The target is Gp01: MLRSTMKEGQTMTQSGIDWREVLFDLRRLDLMPKDVARELRGVISEAAVRAYTEEVREPSHVRGELILDLWCEKTGKRREDAPRRPLLLRSNPLARVVRA

Our starting antibody Fv, with heavy (H:) and light (L:) chains each numbered sequentially and target residues left unprefixed: VH: DVQLQESGPSLVKPSQTLSLTCSVTGDTDSSNWWSWIRKFPGNRLEYMGYVLIYELTDYNPSLKSRISITRDTSKNQYYLDLNSVTTEDTATYYCANWAHGYWGQGTLVTVSA VL: DIVLTQSPATLSVTPGNSVSLSCRASQSVSSIFHWYQQKSHESPRLLIKAASNRDSGIPSRFSGSGSGTDFTLSINSVETEDFGMYFCQQNYGPTRTFGGGTKLEIK

Modelled complex:
């Protein structure tokens, strides 16, 4: 039986872009982080692309727009179909953090 | 619903600059990747280049010394400038957002004396 | 640049029959590969994106297959509205390139 992992104390108002999945779509097309950086003319470094893929941090709005444009260009998918994280209805992600 | 329309002169003299405008109307949420493509007599298509946000551009190397693609976000317009044209630049010019299948109707530009 | 070679240059077919159009890339383009149709006096129309995905509104008689260097566009039961030029295009490489086209004409 699966246990639910719950977040509390956080207002969850939107489903954000799943940047890891967006960048993995590109990787599945043989576009590695270095290729993504090259396609975006170095505005987003290879290291930054890896950090977004590894979920160390999220891209800024501007960088996110560029990554989504590249994703559309290479995959042929529409922007509205970009991978999104599940909507989190619980408001307290600290349920696990408080435990720690 | 996105509509693209190219405008500009249909006749340009050799050595002059060919200047075209792409006007975009409708919902543009799907992409900021705007391109210019041309079709020569004899049905050969050539990708010329694109412009993104923050004026990020890339150009076909065969045109890089002569081409400029720019945008005016306040007018939702995209511009092609091709310098020092010759009769070999005679073609139908298209603006496009190819990933979503949006193409203008095309405009024929003839370069002749 | 990545060269795309389309064959045949011209393909004559009687409506109702099926055809396949070939496009070969000089190096791998993964699946970042697309097919366009262009009828006389019209703009190119995207048919197949990402090697095998029909664009919205494209009839199911059109299908694409392949990856890497060898790609095929298939048209099952060609209709009279299908005659015209067909182009392949890749945008995997730094410079996007098109094939030379295949003319589909009535036999």
């Amino acid at each position: 039986m699966l246990r639910s992992t719950m977040k509390e104390g956080q207002t969850m108002t939107q489903s954000g872009i799943d940047w890891r999945e967006v960048l993995f779509d590109l990787r599945r097309l043989d576009l590695m982080p270095k290729d993504v950086a090259r396609e975006l003319r170095g505005v987003i470094s290879e290291a930054a692309v890896r950090a977004y893929t590894e979920e160390v941090r999220e891209p800024s709005h501007v960088r996110g727009e560029l990554i989504l444009d590249l994703w559309c260009e290479k995959t042929g998918k529409r922007r509205e179909d970009a991978p999104r994280r599940p909507l989190l209805l619980r408001s307290n992600p600290l349920a696990r953090v408080v435990r720690a | 619903d996105v509509q693209l329309q190219e405008s500009g002169p249909s006749l340009v003299k050799p050595s002059q600059t060919l200047s075209l405008t792409c006007s975009v109307t409708g919902d543009t949420d799907s992409s900021n990747w705007w391109s210019w493509i041309r079709k020569f007599p004899g049905n050969r298509l050539e990708y010329m280049g694109y412009v993104l946000i923050y004026e990020l551009t890339d150009y076909n190397p065969s045109l890089k010394s002569r081409i400029s693609i720019t945008r005016d976000t306040s007018k939702n317009q995209y511009y092609l400038d091709l310098n020092s044209v010759t009769t070999e630049d005679t073609a139908t010019y298209y603006c496009a957002n190819w990933a979503h299948g949006y193409w203008g109707q095309g405009t024929l530009v003839t370069v002749s004396a | 640049d990545i060269v795309l070679t389309q064959s045949p240059a011209t393909l004559s077919v009687t409506p109702g029959n099926s055809v396949s159009l070939s496009c070969r890339a000089s190096q791998s383009v993964s699946s970042i590969f697309h097919w366009y149709q262009q009828k006389s006096h019209e703009s190119p129309r995207l048919l197949i994106k990402a090697a095998s995905n029909r664009d919205s509104g494209i009839p199911s008689r059109f299908s694409g297959s392949g990856s890497g260097t060898d790609f095929t566009l298939s048209i099952n039961s060609v209709e009279t509205e299908d005659f015209g030029m067909y182009f392949c295009q890749q945008n995997y490489g730094p410079t996007r390139t098109f094939g030379g086209g295949t003319k589909l004409e009535i036999k």

All the structures and binding changes we discuss are computed predictions, not laboratory observations.

## Step 1: Three loops

When H:W33->Y/L:N91->S/L:R96->Y is introduced into the starting design, our reference, predicted binding is greatly weakened. All three original residues meet target E73: H:W33 by packing, L:N91 by hydrogen bonds, and L:R96 by a salt bridge. The variant cannot be placed reliably, so we can only suspect that this acidic site misses its polar partners.

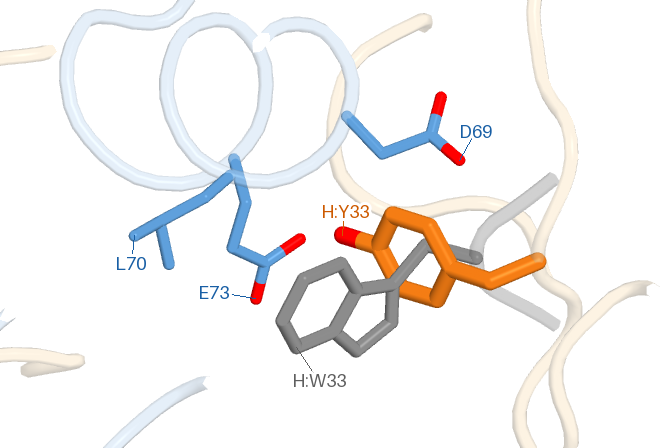
H:W33->Y near D69, L70 and E73, overlaid on the earlier pose, with the old side chain gray, the new orange and the target blue. Dashes in these pictures mark polar contacts in a single prediction; only those that persist from model to model count as bonds in the text.

## Step 2: Around R41

Note that H:Y50->F/H:L56->I/L:S31->W is expected to weaken the complex severely. In CDR-H2, phenylalanine lacks the hydroxyl that bonds to R41, while isoleucine preserves the packing on R41 and V43. The tryptophan only grazes the target, and L:Y92 loses its bond to D30. Either missing hydrogen bond could contribute.

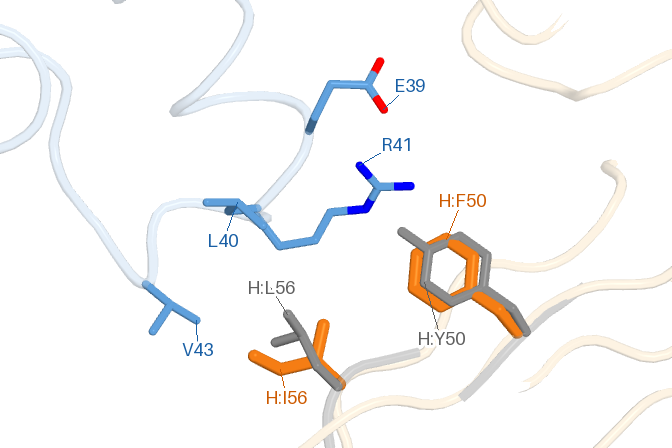
H:L56->I and H:Y50->F beside E39, L40, R41 and V43.

## Step 3: Facing D69

Of the reference and the H:D29->I/H:W33->Y/H:I53->S variant, the better predicted binder is the variant, which becomes our reference. H:S53 trades packing on L66 for a hydrogen bond to D69, a natural partner for a hydroxyl. H:Y33 packs on D69, L70 and E73 as tryptophan did, and H:I29 makes no lasting contact. The new bond may help, but we cannot divide the credit.

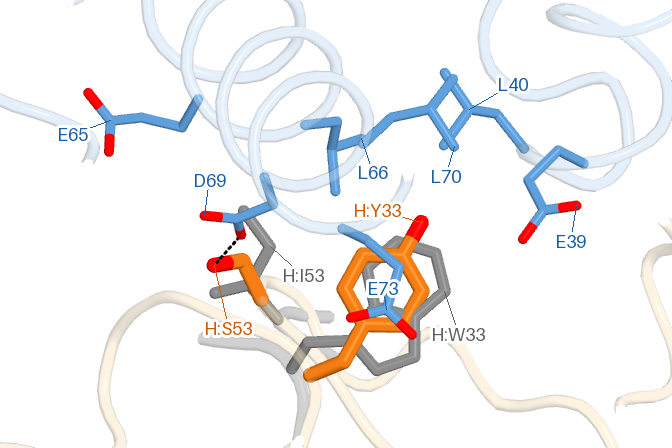
H:W33->Y and H:I53->S with target residues including L66, D69, L70 and E73.

## Step 4: Light position 32

With L:I32->V in the reference, predicted binding is essentially unchanged. This CDR-L1 residue, now one carbon smaller, still rests on L29 and K74 but lets go of L31. That contact seems dispensable, though with nothing gained we keep isoleucine.

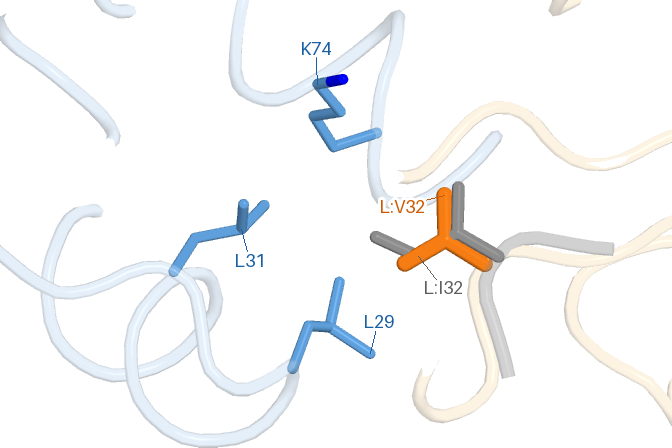
L:I32->V against L29, L31 and K74.

## Step 5: Both CDR1 loops

We expect H:N32->T/H:Y33->F/L:S30->T to weaken the complex considerably. H:T32 loses the backbone hydrogen bond to D69, although H:F33 keeps the tyrosine's packing. L:T30 still bonds to L29 but stops packing on it, and nearby L:Y92 loses hold of D30. These conservative changes appear to loosen two patches at once.

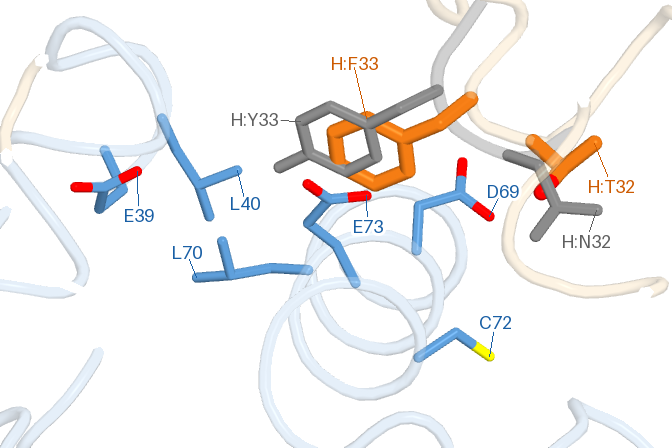
H:Y33->F and H:N32->T near D69, L70, C72 and E73.

## Step 6: Light position 30

Between the reference and L:S30->T alone, the prediction favors the reference. Serine and threonine both bond to the L29 backbone and pack on L29 and D30, so the contacts offer no explanation. Perhaps the extra methyl fits poorly here.

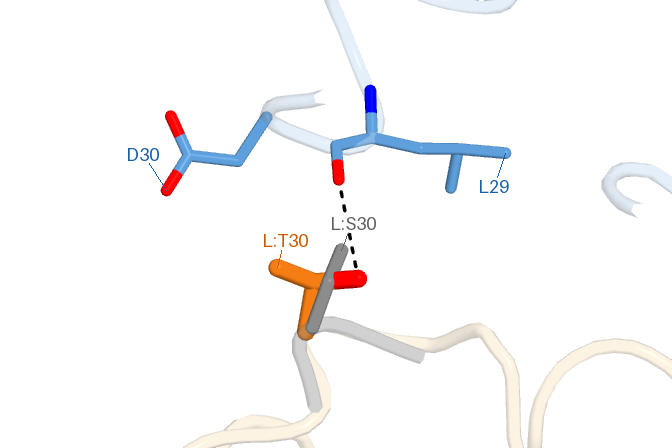
L:S30->T beside L29 and D30.

## Step 7: A hydroxyl in CDR-L3

Introducing L:Y92->F leaves predicted binding about where it was. The hydrogen bond to the D30 backbone disappears, while the ring still packs on D30 and L31 and the main chain still bonds to K74. The ring apparently matters more than its hydroxyl. Tyrosine stays.

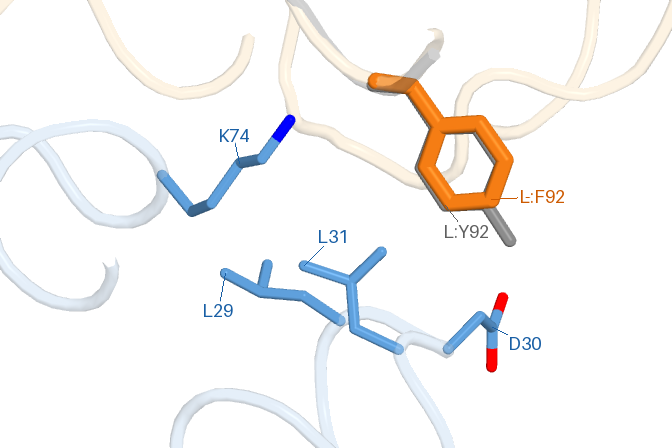
L:Y92->F among L29, D30, L31 and K74.

## Step 8: A ring in CDR-L1

Note that L:S30->F is predicted to weaken the complex sharply. Serine's bond to the L29 backbone is gone, and the antibody adopts a different pose, with phenylalanine against R20 and F24. Together with step 6, this suggests the original site has little room beyond serine.

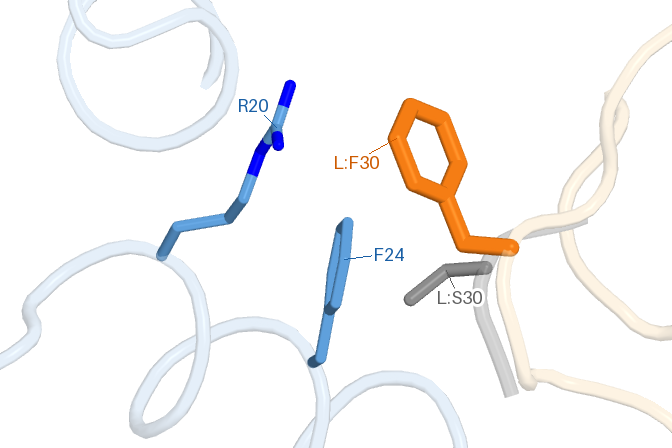
L:S30->F near R20 and F24, with the old binder overlaid on the new pose.

## Step 9: Prolines and an isoleucine

Of the reference and H:S31->P/H:S53->P/L:P94->I, the reference is predicted to bind far better. H:P53 packs on L66 but has neither a hydroxyl nor a backbone NH to offer D69. H:N32 loses its bond to D69 too, and the other two changed residues make no sustained contact. Leaving that carboxylate short of donors is a plausible cost.

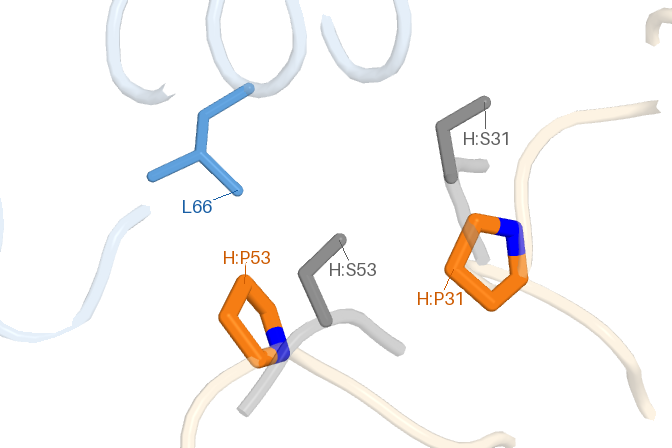
H:S53->P and H:S31->P with L66, the old binder overlaid on the new pose.

## Step 10: Around E73

When H:L56->K/L:S31->L/L:N91->I enters the reference, modelled binding falls steeply. Lysine replaces a leucine packed on V43 and L66, L:S31 was only a marginal contact, and isoleucine removes an amide that bonded to E73. No dependable pose emerges. Step 1 also replaced L:N91 and ended this way, but neither step isolates it.

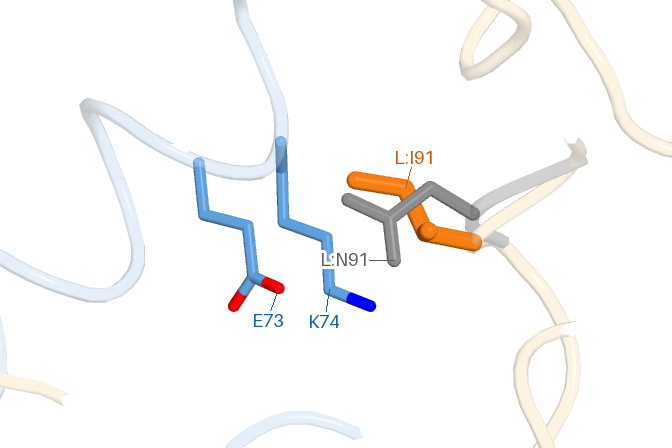
L:N91->I with E73 and K74.

## Step 11: Heavy position 58

H:D58->G is expected to strengthen the complex, and we carry it forward. This CDR-H2 change removes a salt bridge to R41, yet H:Y33 gains a hydrogen bond to E39, and H:S53 adds a backbone bond to D69. Glycine may let the loop settle better. A salt bridge does not always earn its place.

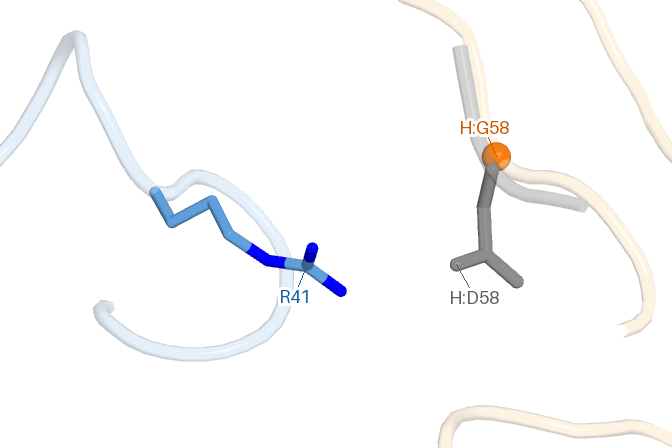
H:D58->G beside R41.

## Step 12: Along the L66 helix

Comparing the reference with H:S31->K/H:L52->K/H:S53->W, the reference is by far the stronger predicted binder. H:K31 pairs with E65 but also sits near positively charged R79. H:K52 gives up leucine's packing on L66 and D69, and H:W53 exchanges both bonds to D69 for packing on E65 and L66. Those losses probably outweigh the gains.

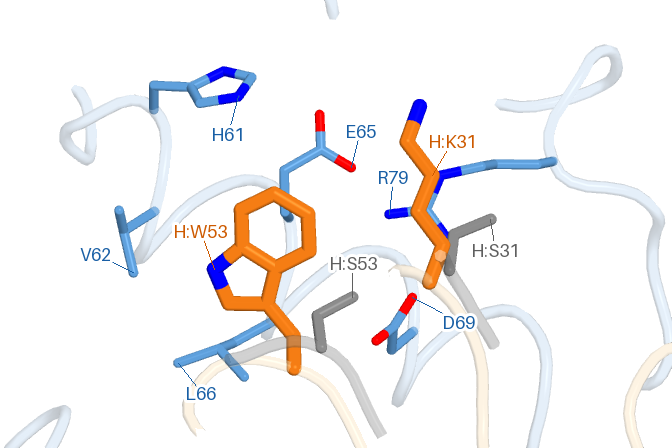
H:S53->W and H:S31->K with target residues including E65, L66, D69 and R79.

## Step 13: Heavy position 52

Once H:L52->M is introduced, predicted binding improves, giving us a new reference. Methionine packs on L66 and D69 just as leucine did. Elsewhere, H:N32 gains a bond to R79, and H:Y50 and H:L56 engage R41, though H:Y33 releases E39. The flexible, unbranched side chain may help its neighbors fit.

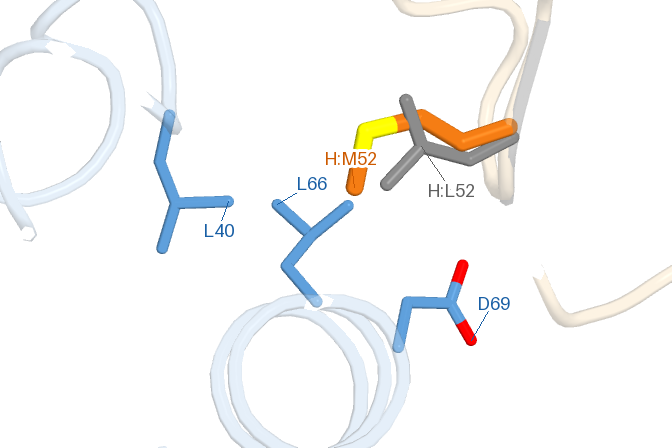
H:L52->M among L40, L66 and D69.

## Step 14: Heavy position 50

Note that H:Y50->R is expected to weaken the complex. Arginine forms salt bridges with E39 and E73, but the bond to R41 goes, H:Y33 loses its packing on D69 and L70, and H:N32 releases R79. The attractive charge pairs seem to come at the expense of the surrounding fit.

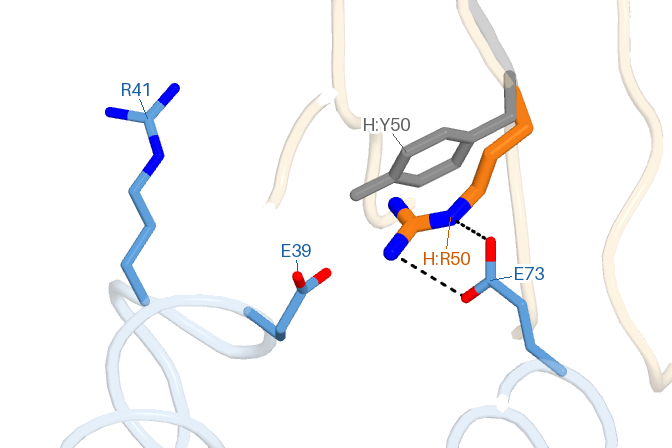
H:Y50->R with E39, R41 and E73.

## Step 15: Lysine and tyrosines

Set against H:Y50->K/H:G58->Y/L:I32->Y, the reference is predicted to bind much better. H:K50 swaps the R41 bond for a salt bridge to E73, H:Y58 packs on R41, and L:Y32 bonds to the backbone of L26, L29 and L31. Meanwhile H:M52 and H:Y54 lose L66, and H:W98 stops packing on E73. Again, new contacts may be displacing more valuable ones.

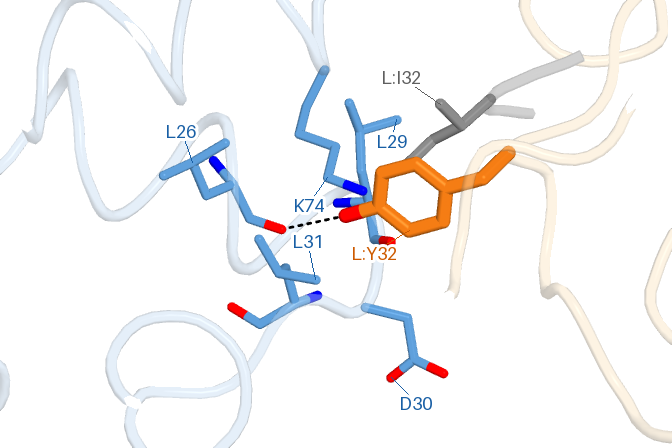
L:I32->Y among L26, L29, D30, L31 and K74.

## Step 16: Light position 92

With L:Y92->W introduced, predicted binding is much weaker. Tryptophan loses the contacts with D30 and L31 and merely brushes L29 and K74. The pose shifts, and heavy-chain bonds to R41 and R79 break. Since phenylalanine was tolerated, the larger ring is the likely difficulty.

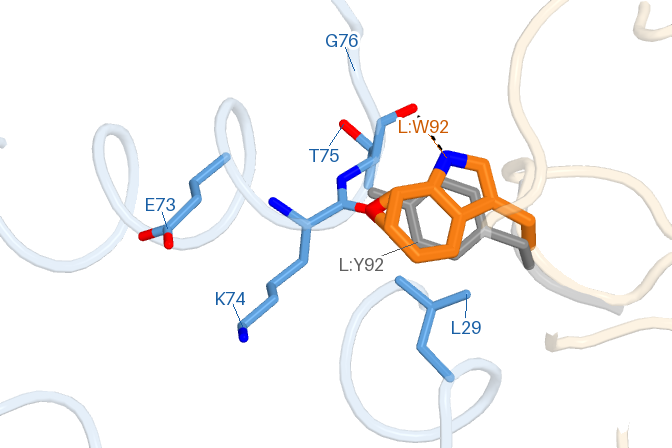
L:Y92->W near L29 and E73 through G76, with the old binder overlaid on the new pose.

## The resulting design

The best design comes from step 13 and is predicted to bind far better than the start. It carries H:D29->I/H:W33->Y/H:I53->S/H:D58->G/H:L52->M: VH: DVQLQESGPSLVKPSQTLSLTCSVTGDTISSNYWSWIRKFPGNRLEYMGYVMSYELTGYNPSLKSRISITRDTSKNQYYLDLNSVTTEDTATYYCANWAHGYWGQGTLVTVSA VL: DIVLTQSPATLSVTPGNSVSLSCRASQSVSSIFHWYQQKSHESPRLLIKAASNRDSGIPSRFSGSGSGTDFTLSINSVETEDFGMYFCQQNYGPTRTFGGGTKLEIK

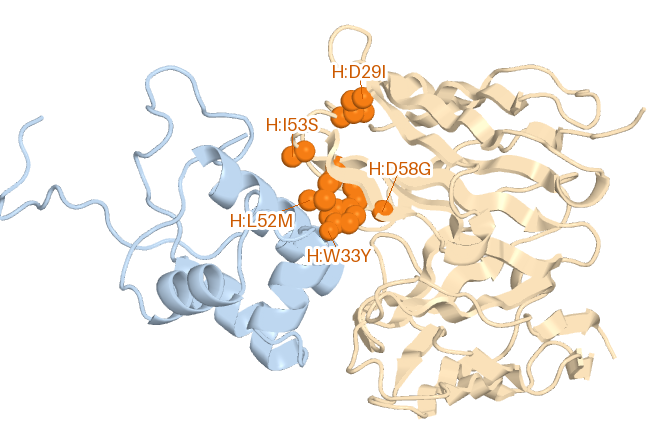
The final complex, with the target pale blue, the binder pale orange and the changed side chains as orange spheres.

So what does Gp01 want? Along its helix from V62 to K74, the predictions favor hydrophobic packing from H:Y33, H:M52, H:Y54 and H:L56, interleaved with polar partners for the acidic residues. H:S53 and the H:N32 backbone serve D69, while L:N91, L:R96 and H:W98 serve E73. Near R41, they favor tyrosine at H:50 and glycine at H:58.

At the L29 to L31 patch, they favor close sizing: serine at L:30, isoleucine or valine at L:32, and tyrosine or phenylalanine at L:92. They argue against larger side chains at L:30 or L:92 and a positive charge at H:50. More tentatively, they warn against stripping hydrogen-bond partners from D69 or E73.